# Fitting a minibinder to a HAD hydrolase

A phenylalanine sits on a surface helix, with arginines close by and a short strand alongside. This site belongs to our target, a haloacid dehalogenase (HAD) superfamily hydrolase from Lactobacillaceae.

Target sequence: MFKAVIFDMDGVLVNSEEFYFNRRMSYFEEKGLHPGSTDIHDYLGMSNNQVWAALVPDPEQRDVLRKDYLVYQDTHPIDYSRFLNAGVVNLLKSLRTHGMAIGLASAGIYADIFRMLSECHIRPFFDQVLSGEAVPNNKPAPDIYVEISGKLGVEVGQCLVIEDSSNGIQAAKDAGMTTWAVDQAQYNVDQSRADRIVSGMDEIRKTLK

Starting minibinder: MTKEEILEKVAKMFKGPYNIKEFEKKGAKEIDELIKEEGLTPEEFEELIKELPYNEYYKAKYFFDAYEEKYLGR

The two are predicted to dock like this:
Amino acid sequence: MFKAVIFDMDGVLVNSEEFYFNRRMSYFEEKGLHPGSTDIHDYLGMSNNQVWAALVPDPEQRDVLRKDYLVYQDTHPIDYSRFLNAGVVNLLKSLRTHGMAIGLASAGIYADIFRMLSECHIRPFFDQVLSGEAVPNNKPAPDIYVEISGKLGVEVGQCLVIEDSSNGIQAAKDAGMTTWAVDQAQYNVDQSRADRIVSGMDEIRKTLK
Amino acid sequence: MTKEEILEKVAKMFKGPYNIKEFEKKGAKEIDELIKEEGLTPEEFEELIKELPYNEYYKAKYFFDAYEEKYLGR
């Protein structure tokens, strides 16, 4: 049925969103500053620009704090190996055994993608890796999914996308692809456009048999 | 080349990939050639690229890992 599976990174391969939120909260606490909200639900599904606008409504203060946060970020990195979602390796092995093409399409930058692939020891599984920085319009535009299906040599109707976010699901659906969403009900993410909601990687593996 | 020239060359070595497996092969080959041309050990090269900024470092590290796998059997 499917000839390719295309994974999002954050919220799908790695549970990184909660770490990124907590790191921002720690930064504000250490500076003695109050973020716009301490509720993760007020930031989920937002672009980095939207998150910072919500964190710091005043544009001049935002520019200063955002630049300073890059230093904090560099000195408080995520260890991706500790956040790899359960069942990812087993799913990737199963896809290889069944001769499926495997892609990674992330809104993030190549450096973060490459670091995750290295730290989690999953680099060899991927036939194509594409960053949002390499396409004209990032998610929710379909560009990244259209481009990666072309690089995989698989028609859009034969691609399965694994996503979690409203923006990512929209991108995949607008690209004409079947899209399964990893359940994010606890964060109140709108996943209604997905063709199926799955509990995790083991359900995906069992369903694709 | 000077240290700075080597780092500049490495930082420019890989534009966004069209096909990641082709770029892994090409990047591994280019690293092997550069190490040989400059008389470096793989360990000296790995230490040198740590001086690159974050974005360039992790791109170089990705291709260095491919080099180690292909040319050093690691």
């Amino acid at each position: 049925m499917f000839k390719a599976v295309i994974f999002d990174m954050d919220g799908v391969l790695v549970n990184s969103e909660e770490f990124y939120f907590n790191r921002r909260m720690s930064y504000f606490e250490e500076k003695g500053l109050h973020p716009g909200s301490t509720d993760i639900h007020d930031y989920l599904g937002m672009s980095n620009n939207q998150v910072w606008a919500a964190l710091v409504p005043d544009p001049e203060q935002r520019d200063v704090l955002r630049k300073d946060y890059l230093v904090y970020q560099d000195t408080h990195p995520i260890d991706y190996s500790r956040f790899l979602n359960a069942g990812v390796v087993n799913l990737l092995k199963s896809l290889r055994t069944h001769g499926m093409a495997i892609g990674l399409a992330s809104a993030g930058i190549y450096a973060d993608i490459f670091r995750m692939l290295s730290e989690c020891h999953i680099r060899p599984f991927f036939d194509q890796v594409l960053s949002g920085e390499a396409v004209p319009n990032n998610k929710p535009a379909p560009d990244i999914y259209v481009e990666i299906s072309g690089k995989l040599g698989v028609e859009v109707g034969q691609c399965l996308v694994i996503e979690d976010s409203s923006n990512g699901i929209q991108a995949a659906k607008d690209a004409g692809m079947t899209t399964w969403a990893v359940d994010q009900a606890q964060y109140n993410v709108d996943q209604s456009r997905a063709d199926r909601i799955v509990s995790g990687m083991d359900e995906i593996r069992k369903t694709l048999k | 080349m000077t240290k700075e020239e080597i780092l500049e060359k490495v930082a420019k070595m890989f534009k966004g990939p069209y096909n990641i497996k082709e770029f892994e092969k090409k990047g591994a080959k280019e690293i092997d050639e550069l190490i040989k041309e400059e008389g470096l050990t793989p360990e000296e090269f790995e230490e040198l690229i740590k001086e690159l900024p974050y974005n360039e470092y992790y791109k170089a590290k990705y291709f260095f890992d491919a080099y180690e796998e292909k040319y050093l059997g690691r």

Every structure and every verdict on binding here comes from computation, with nothing measured. The 74-residue binder meets the site through its second and fourth helices and a loop. All target residues mentioned are numbered 96 or higher, so lower numbers always mean the binder. Each mutant is made from the running best and compared with it, and its replacements are carried forward only if it comes out ahead.

## The fourth helix and its surroundings

The binder's Asn55 rests on target Ala111, Ala66 grazes Arg123, and Glu69 forms a salt bridge with that arginine. What do Asn55→Val, Ala66→Asp and Glu69→Tyr do together?

The modelled interaction gets much weaker. Val55 still meets Ala111, but neither Asp66 nor Tyr69 holds a contact, and Ile20 lets go of Gln128. The missing salt bridge is a plausible cause, though the replacements cannot be judged separately.

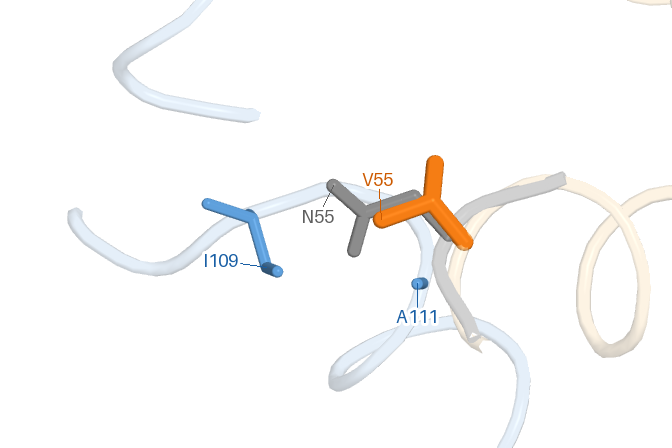
Asn55→Val near Ile109 and Ala111, with the old side chain gray, the new one orange and target residues blue. Only one of the repeated predictions is pictured each time, with dashes for its possible hydrogen bonds; the discussion ignores those that don't recur across predictions.

Tyr58 lies against the target's Ala111 and Arg115. How does Tyr58→Glu fare?

It underperforms in silico. Glutamate reaches both partners and adds a salt bridge to Arg115, while Ile20 loses its backbone hydrogen bond to Gln128. An exposed charge pair probably cannot repay the loss of a broad ring.

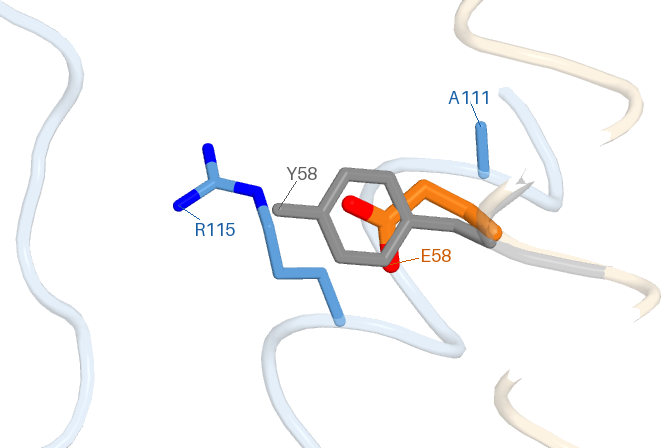
Tyr58→Glu beside target Ala111 and Arg115.

Pro17 brushes Tyr110, Glu24 pairs with Arg123, and Ala66 only just reaches that arginine. What follows from Pro17→Glu, Glu24→Asp and Ala66→Leu?

This mutant comes out far behind in the prediction. Asp24 keeps the salt bridge and Leu66 leans on Arg123, while Glu17 pairs with Lys151 but sits near the like-charged Glu147. That repulsion may contribute, as may Ile20 losing its contact with Phe114 and its hydrogen bond to Gln128.

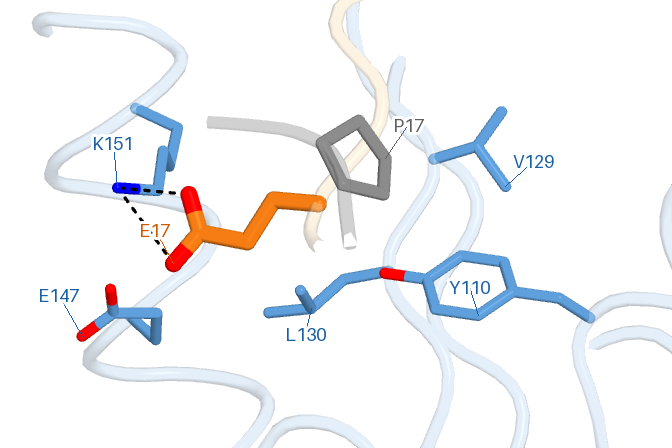
Pro17→Glu with target Tyr110, Glu147 and Lys151.

Return to Tyr58, lying over Ala111 and Arg115. What would you expect of Tyr58→Trp?

The predicted effect is positive, and Trp58 enters the running best. Tryptophan keeps both contacts and extends to Glu119. Set beside the glutamate result, this suggests that the position rewards covering the target helix with a wide, flat surface.

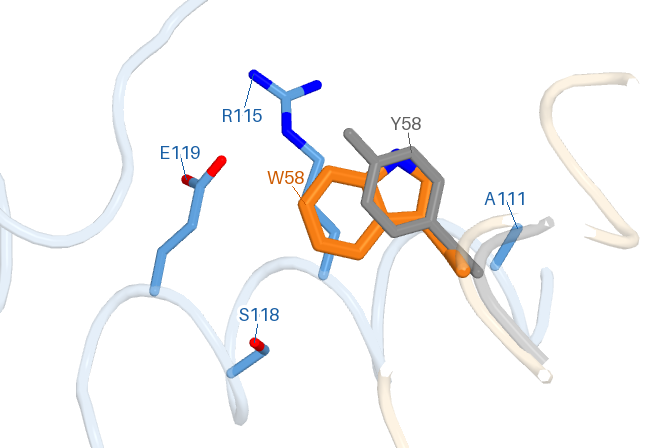
Tyr58→Trp along target Ala111, Arg115, Ser118 and Glu119.

## Around the target's Phe114

Ile20 touches Phe114, Gln128 and Val129; Lys21 lies against Asp127, near the like-charged Arg96; and Tyr62 spans Phe114 and Arg123. Where do Ile20→Val, Lys21→Tyr and Tyr62→Arg lead?

They give a far poorer predicted binder. It cannot be placed reliably on the target, so there are no contacts to explain the result. One guess is that arginine at 62 both sacrifices ring packing and repels Arg123.

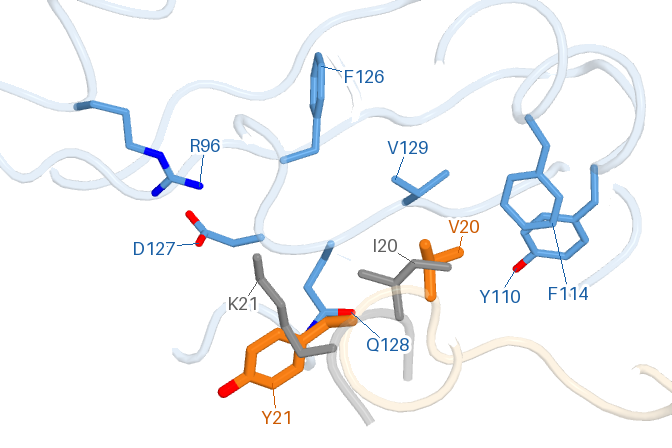
Ile20→Val and Lys21→Tyr, overlaid on the earlier design's pose, near target Arg96, Phe114, Asp127 and Gln128.

Asn19 skims Gln128, Asn55 meets Ala111, and Lys59 lies on Phe114. What happens with Asn19→Asp, Asn55→Lys and Lys59→Tyr?

The mutant outperforms the running best in silico, and all three replacements stay. Asp19 and Lys55 behave much like their predecessors, whereas Tyr59 touches Tyr110 as well as Phe114, and Trp58 now reaches Ser118. A ring plausibly suits this aromatic patch better than a charged lysine, but the gain belongs to the set.

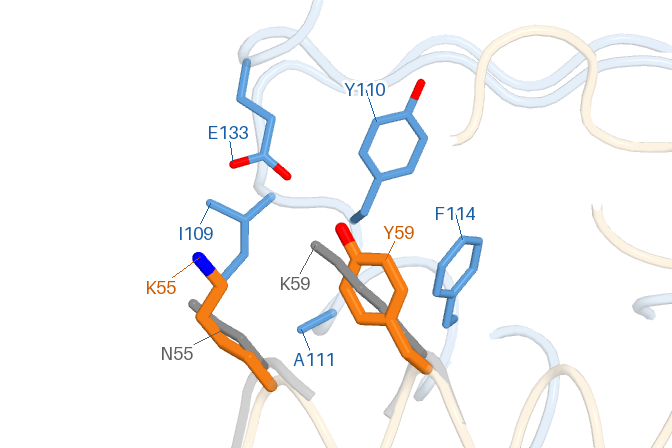
Lys59→Tyr and Asn55→Lys facing target Tyr110, Ala111 and Phe114.

The backbone of Tyr18 hydrogen-bonds to Lys151, and Ile20 still touches Phe114, Gln128 and Val129. How do Tyr18→Lys and Ile20→Val compare?

The prediction is about level, so neither is kept. Lys18 makes only glancing contact with Tyr110 and Lys151, and Val20 trades the strand residues for Tyr110 while keeping Phe114. The replacements might each be neutral, or they might cancel.

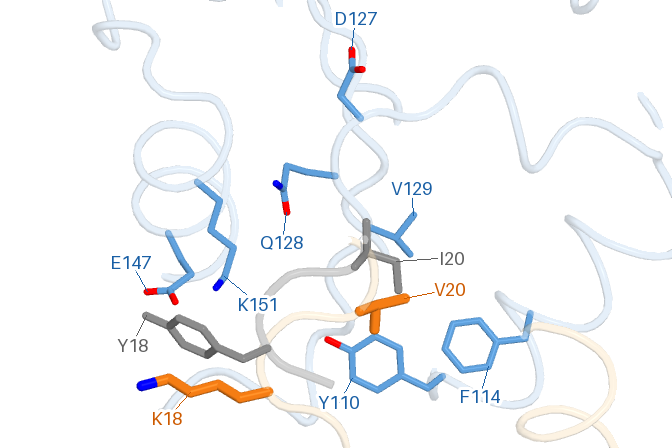
Ile20→Val and Tyr18→Lys with target Tyr110, Phe114, Gln128 and Lys151.

The binder's Phe23 also rests on Phe114, as Ile20 does. What if Ile20→Val comes with Phe23→Gln?

The modelled interaction gets stronger, making this the running best. Val20 again meets Tyr110 and Phe114, and Gln23 has no lasting target contact. Meanwhile the binder's Phe14 settles against both target rings, and Pro17 against Ala134. Removing bulk may give the loop room to approach, though neither replacement is tested alone.

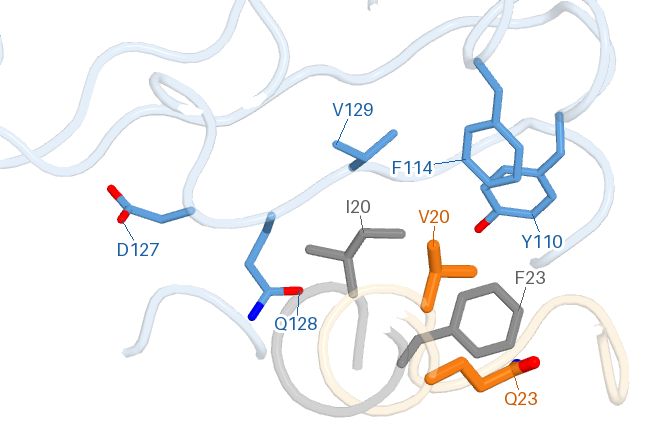
Ile20→Val and Phe23→Gln near target Tyr110, Phe114 and Val129.

## The rim by Arg123

Lys21 now lies along Asp127 and Gln128 and hydrogen-bonds to the backbone of Phe126, close to the positive Arg123. What does Lys21→His do?

The predicted effect is strongly negative. Histidine makes just a hydrogen bond to the Asp127 backbone. Tyr59 regains Tyr110, but Tyr18 leaves Ala134, Asp19 loses a salt bridge to Lys151, and Glu24 no longer nestles against Arg123. Lysine's long, flexible reach seems worth more than any repulsion it brings.

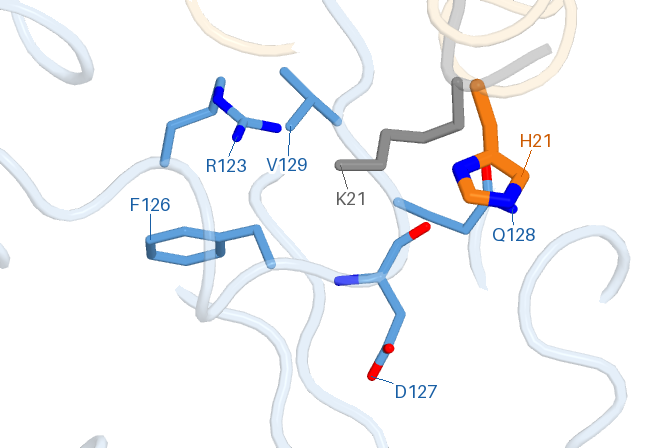
Lys21→His beside target Arg123, Phe126, Asp127 and Gln128.

Tyr18 touches Ala134, Tyr62 spans Phe114 and Arg123, and Ala66 grazes Arg123. What comes of Tyr18→Phe, Tyr62→Met and Ala66→Arg?

The mutant comes out behind in the prediction. Met62 holds Phe114 but misses Arg123, and Phe18 and Arg66 find no stable partner. The hydrogen bonds from Pro17 to Tyr110 and from Lys21 to Phe126 also go. Methionine may be too narrow to stand in for the ring, although the other replacements could share the blame.

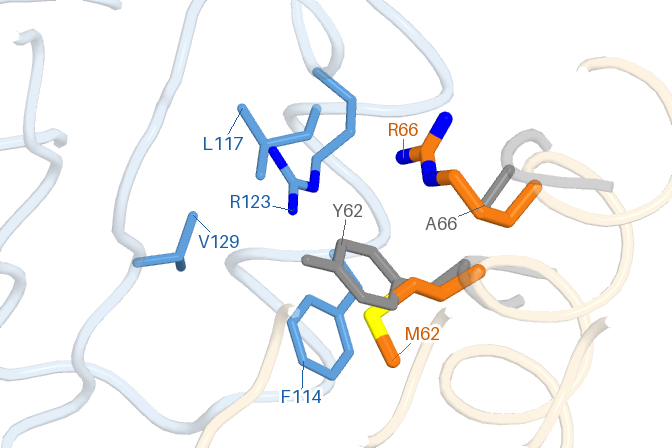
Tyr62→Met and Ala66→Arg with target Phe114, Leu117 and Arg123.

## The aromatic patch and its borders

Val20 sits against Tyr110 and Phe114, and Tyr59 against Ala111 and Phe114. How does the design respond to Val20→Ile with Tyr59→Thr?

It becomes a poorer predicted binder. Ile20 touches Phe114 and Val129, and Thr59 retains only Phe114. Phe14 leaves both target rings and Pro17 leaves Ala134, even with Gln23 present. This supports the idea that valine makes room for the loop, but losing the ring at 59 may cost something too.

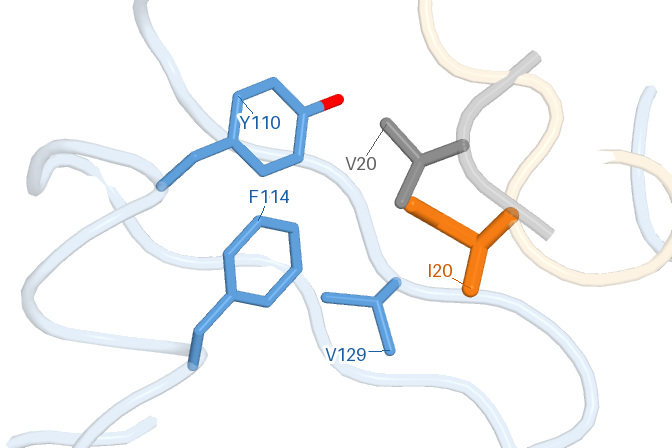
Val20→Ile among target Tyr110, Phe114 and Val129.

Phe14 lies on Tyr110 and Phe114, while Tyr62 covers Phe114 and Arg123. What is the effect of Phe14→Ala and Tyr62→Asp?

In silico, the pair underperforms by a wide margin. Ala14 falls out of steady contact, and the loop's Pro17 hydrogen bond and Tyr18 contact disappear. Asp62 stays by Phe114 and forms a salt bridge with Arg123. As at position 58, a new charge pair appears to be poor compensation for lost aromatic surface.

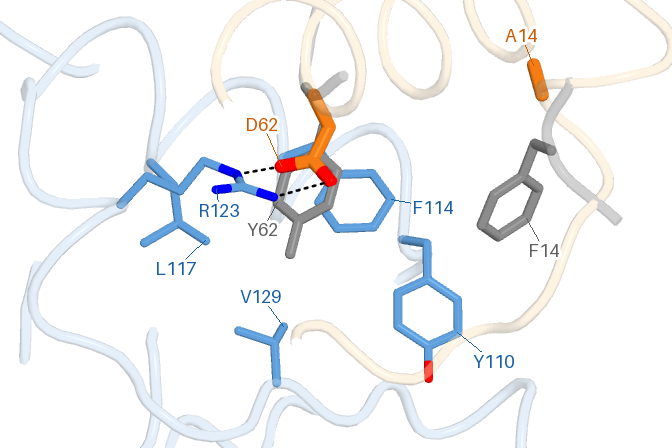
Tyr62→Asp and Phe14→Ala with target Tyr110, Phe114 and Arg123.

Trp58 covers Ala111, Arg115, Ser118 and Glu119, and a turn later Tyr62 meets Phe114 and Arg123. What about Trp58→Gln with Tyr62→Met?

The modelled interaction gets far weaker. Gln58 reaches only Ala111 and Arg115, and Met62 only Phe114. Asp19's salt bridge and Lys21's hydrogen bond are lost as well. The likely reason is that slim, flexible side chains cover less of the target than the rings do.

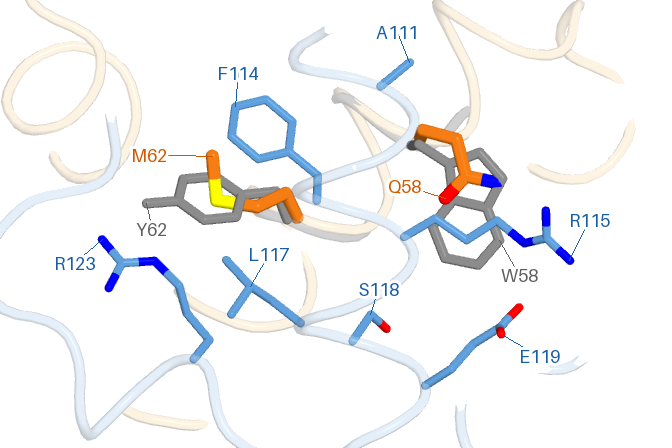
Trp58→Gln and Tyr62→Met along target Ala111, Phe114, Arg115, Glu119 and Arg123.

Tyr18 rests on Ala134, Val20 touches Tyr110 and Phe114, and Lys61 hydrogen-bonds to Ser118. How do Tyr18→Phe, Val20→Phe and Lys61→Asn turn out?

The prediction puts them far behind. Both new rings contact Tyr110 and Phe114, Phe20 adds Gln128 and Val129, and Asn61 keeps the hydrogen bond. However, Phe14 loses both target rings and Pro17 its bond to Tyr110. The newcomers may be crowding out a more favorable loop arrangement.

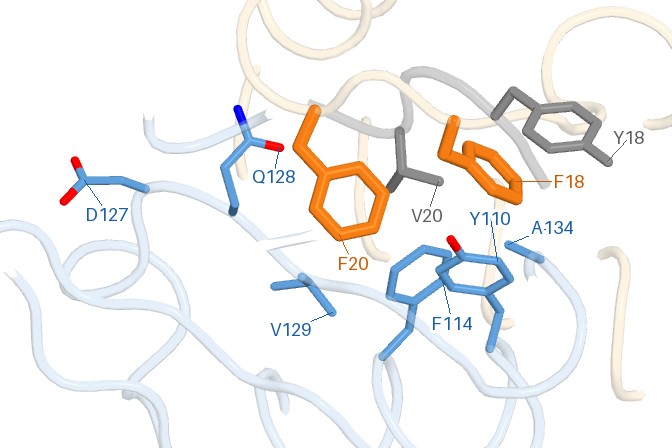
Val20→Phe and Tyr18→Phe near target Tyr110, Phe114, Gln128 and Ala134.

With Phe14 against Tyr110 and Phe114, and Lys21 running along Phe126, Asp127 and Gln128, what do Phe14→Tyr and Lys21→Asn bring?

Their predicted effect is negative. Tyr14 makes no steady contact, and Asn21 hydrogen-bonds to Arg123 and the Asp127 backbone without lysine's packing. Pro17's hydrogen bond and Tyr18's contact vanish too. The added hydroxyl may be hard to bury, and asparagine, like histidine, may be too short.

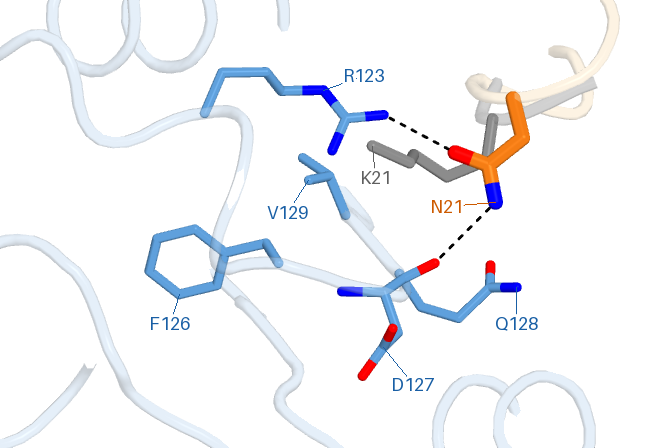
Lys21→Asn beside target Arg123, Phe126, Asp127 and Gln128.

## The whole interface

The overall best design carries Asn19→Asp, Ile20→Val, Phe23→Gln, Asn55→Lys, Tyr58→Trp and Lys59→Tyr. It is a far better predicted binder than the start, and its interface is modelled with confidence.

Final sequence: MTKEEILEKVAKMFKGPYDVKEQEKKGAKEIDELIKEEGLTPEEFEELIKELPYKEYWYAKYFFDAYEEKYLGR

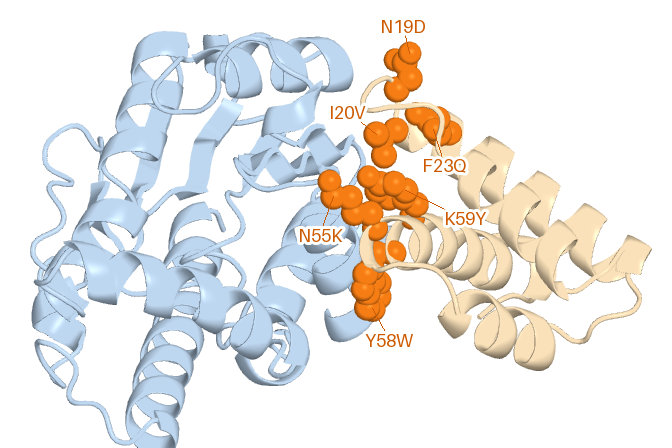
The final complex, with the target pale blue, the binder pale orange and side chains that differ from the start as orange spheres.

The predictions favor broad aromatic side chains on the binder's fourth helix: tryptophan at 58 along the target helix, tyrosine at 59 over Ala111 and Phe114, and tyrosine at 62 between Phe114 and Arg123. Only Trp58 has its benefit shown in isolation. Against Tyr110 and Phe114, they favor Phe14 and a compact Val20, with Pro17 beside Tyr110 and Gln23 apparently leaving room.

At the rim, the preferred design keeps a long lysine at 21 and acidic residues at 19, facing Lys151, and at 24 and 69, facing Arg123. Tyr54 hydrogen-bonds to Asp112 and Arg115, and Lys61 and Asp65 to Ser118, though their individual worth is untested. The predictions argue against trading rings for salt bridges, shortening Lys21, or adding bulk at 20 that could displace Phe14 from the aromatic patch.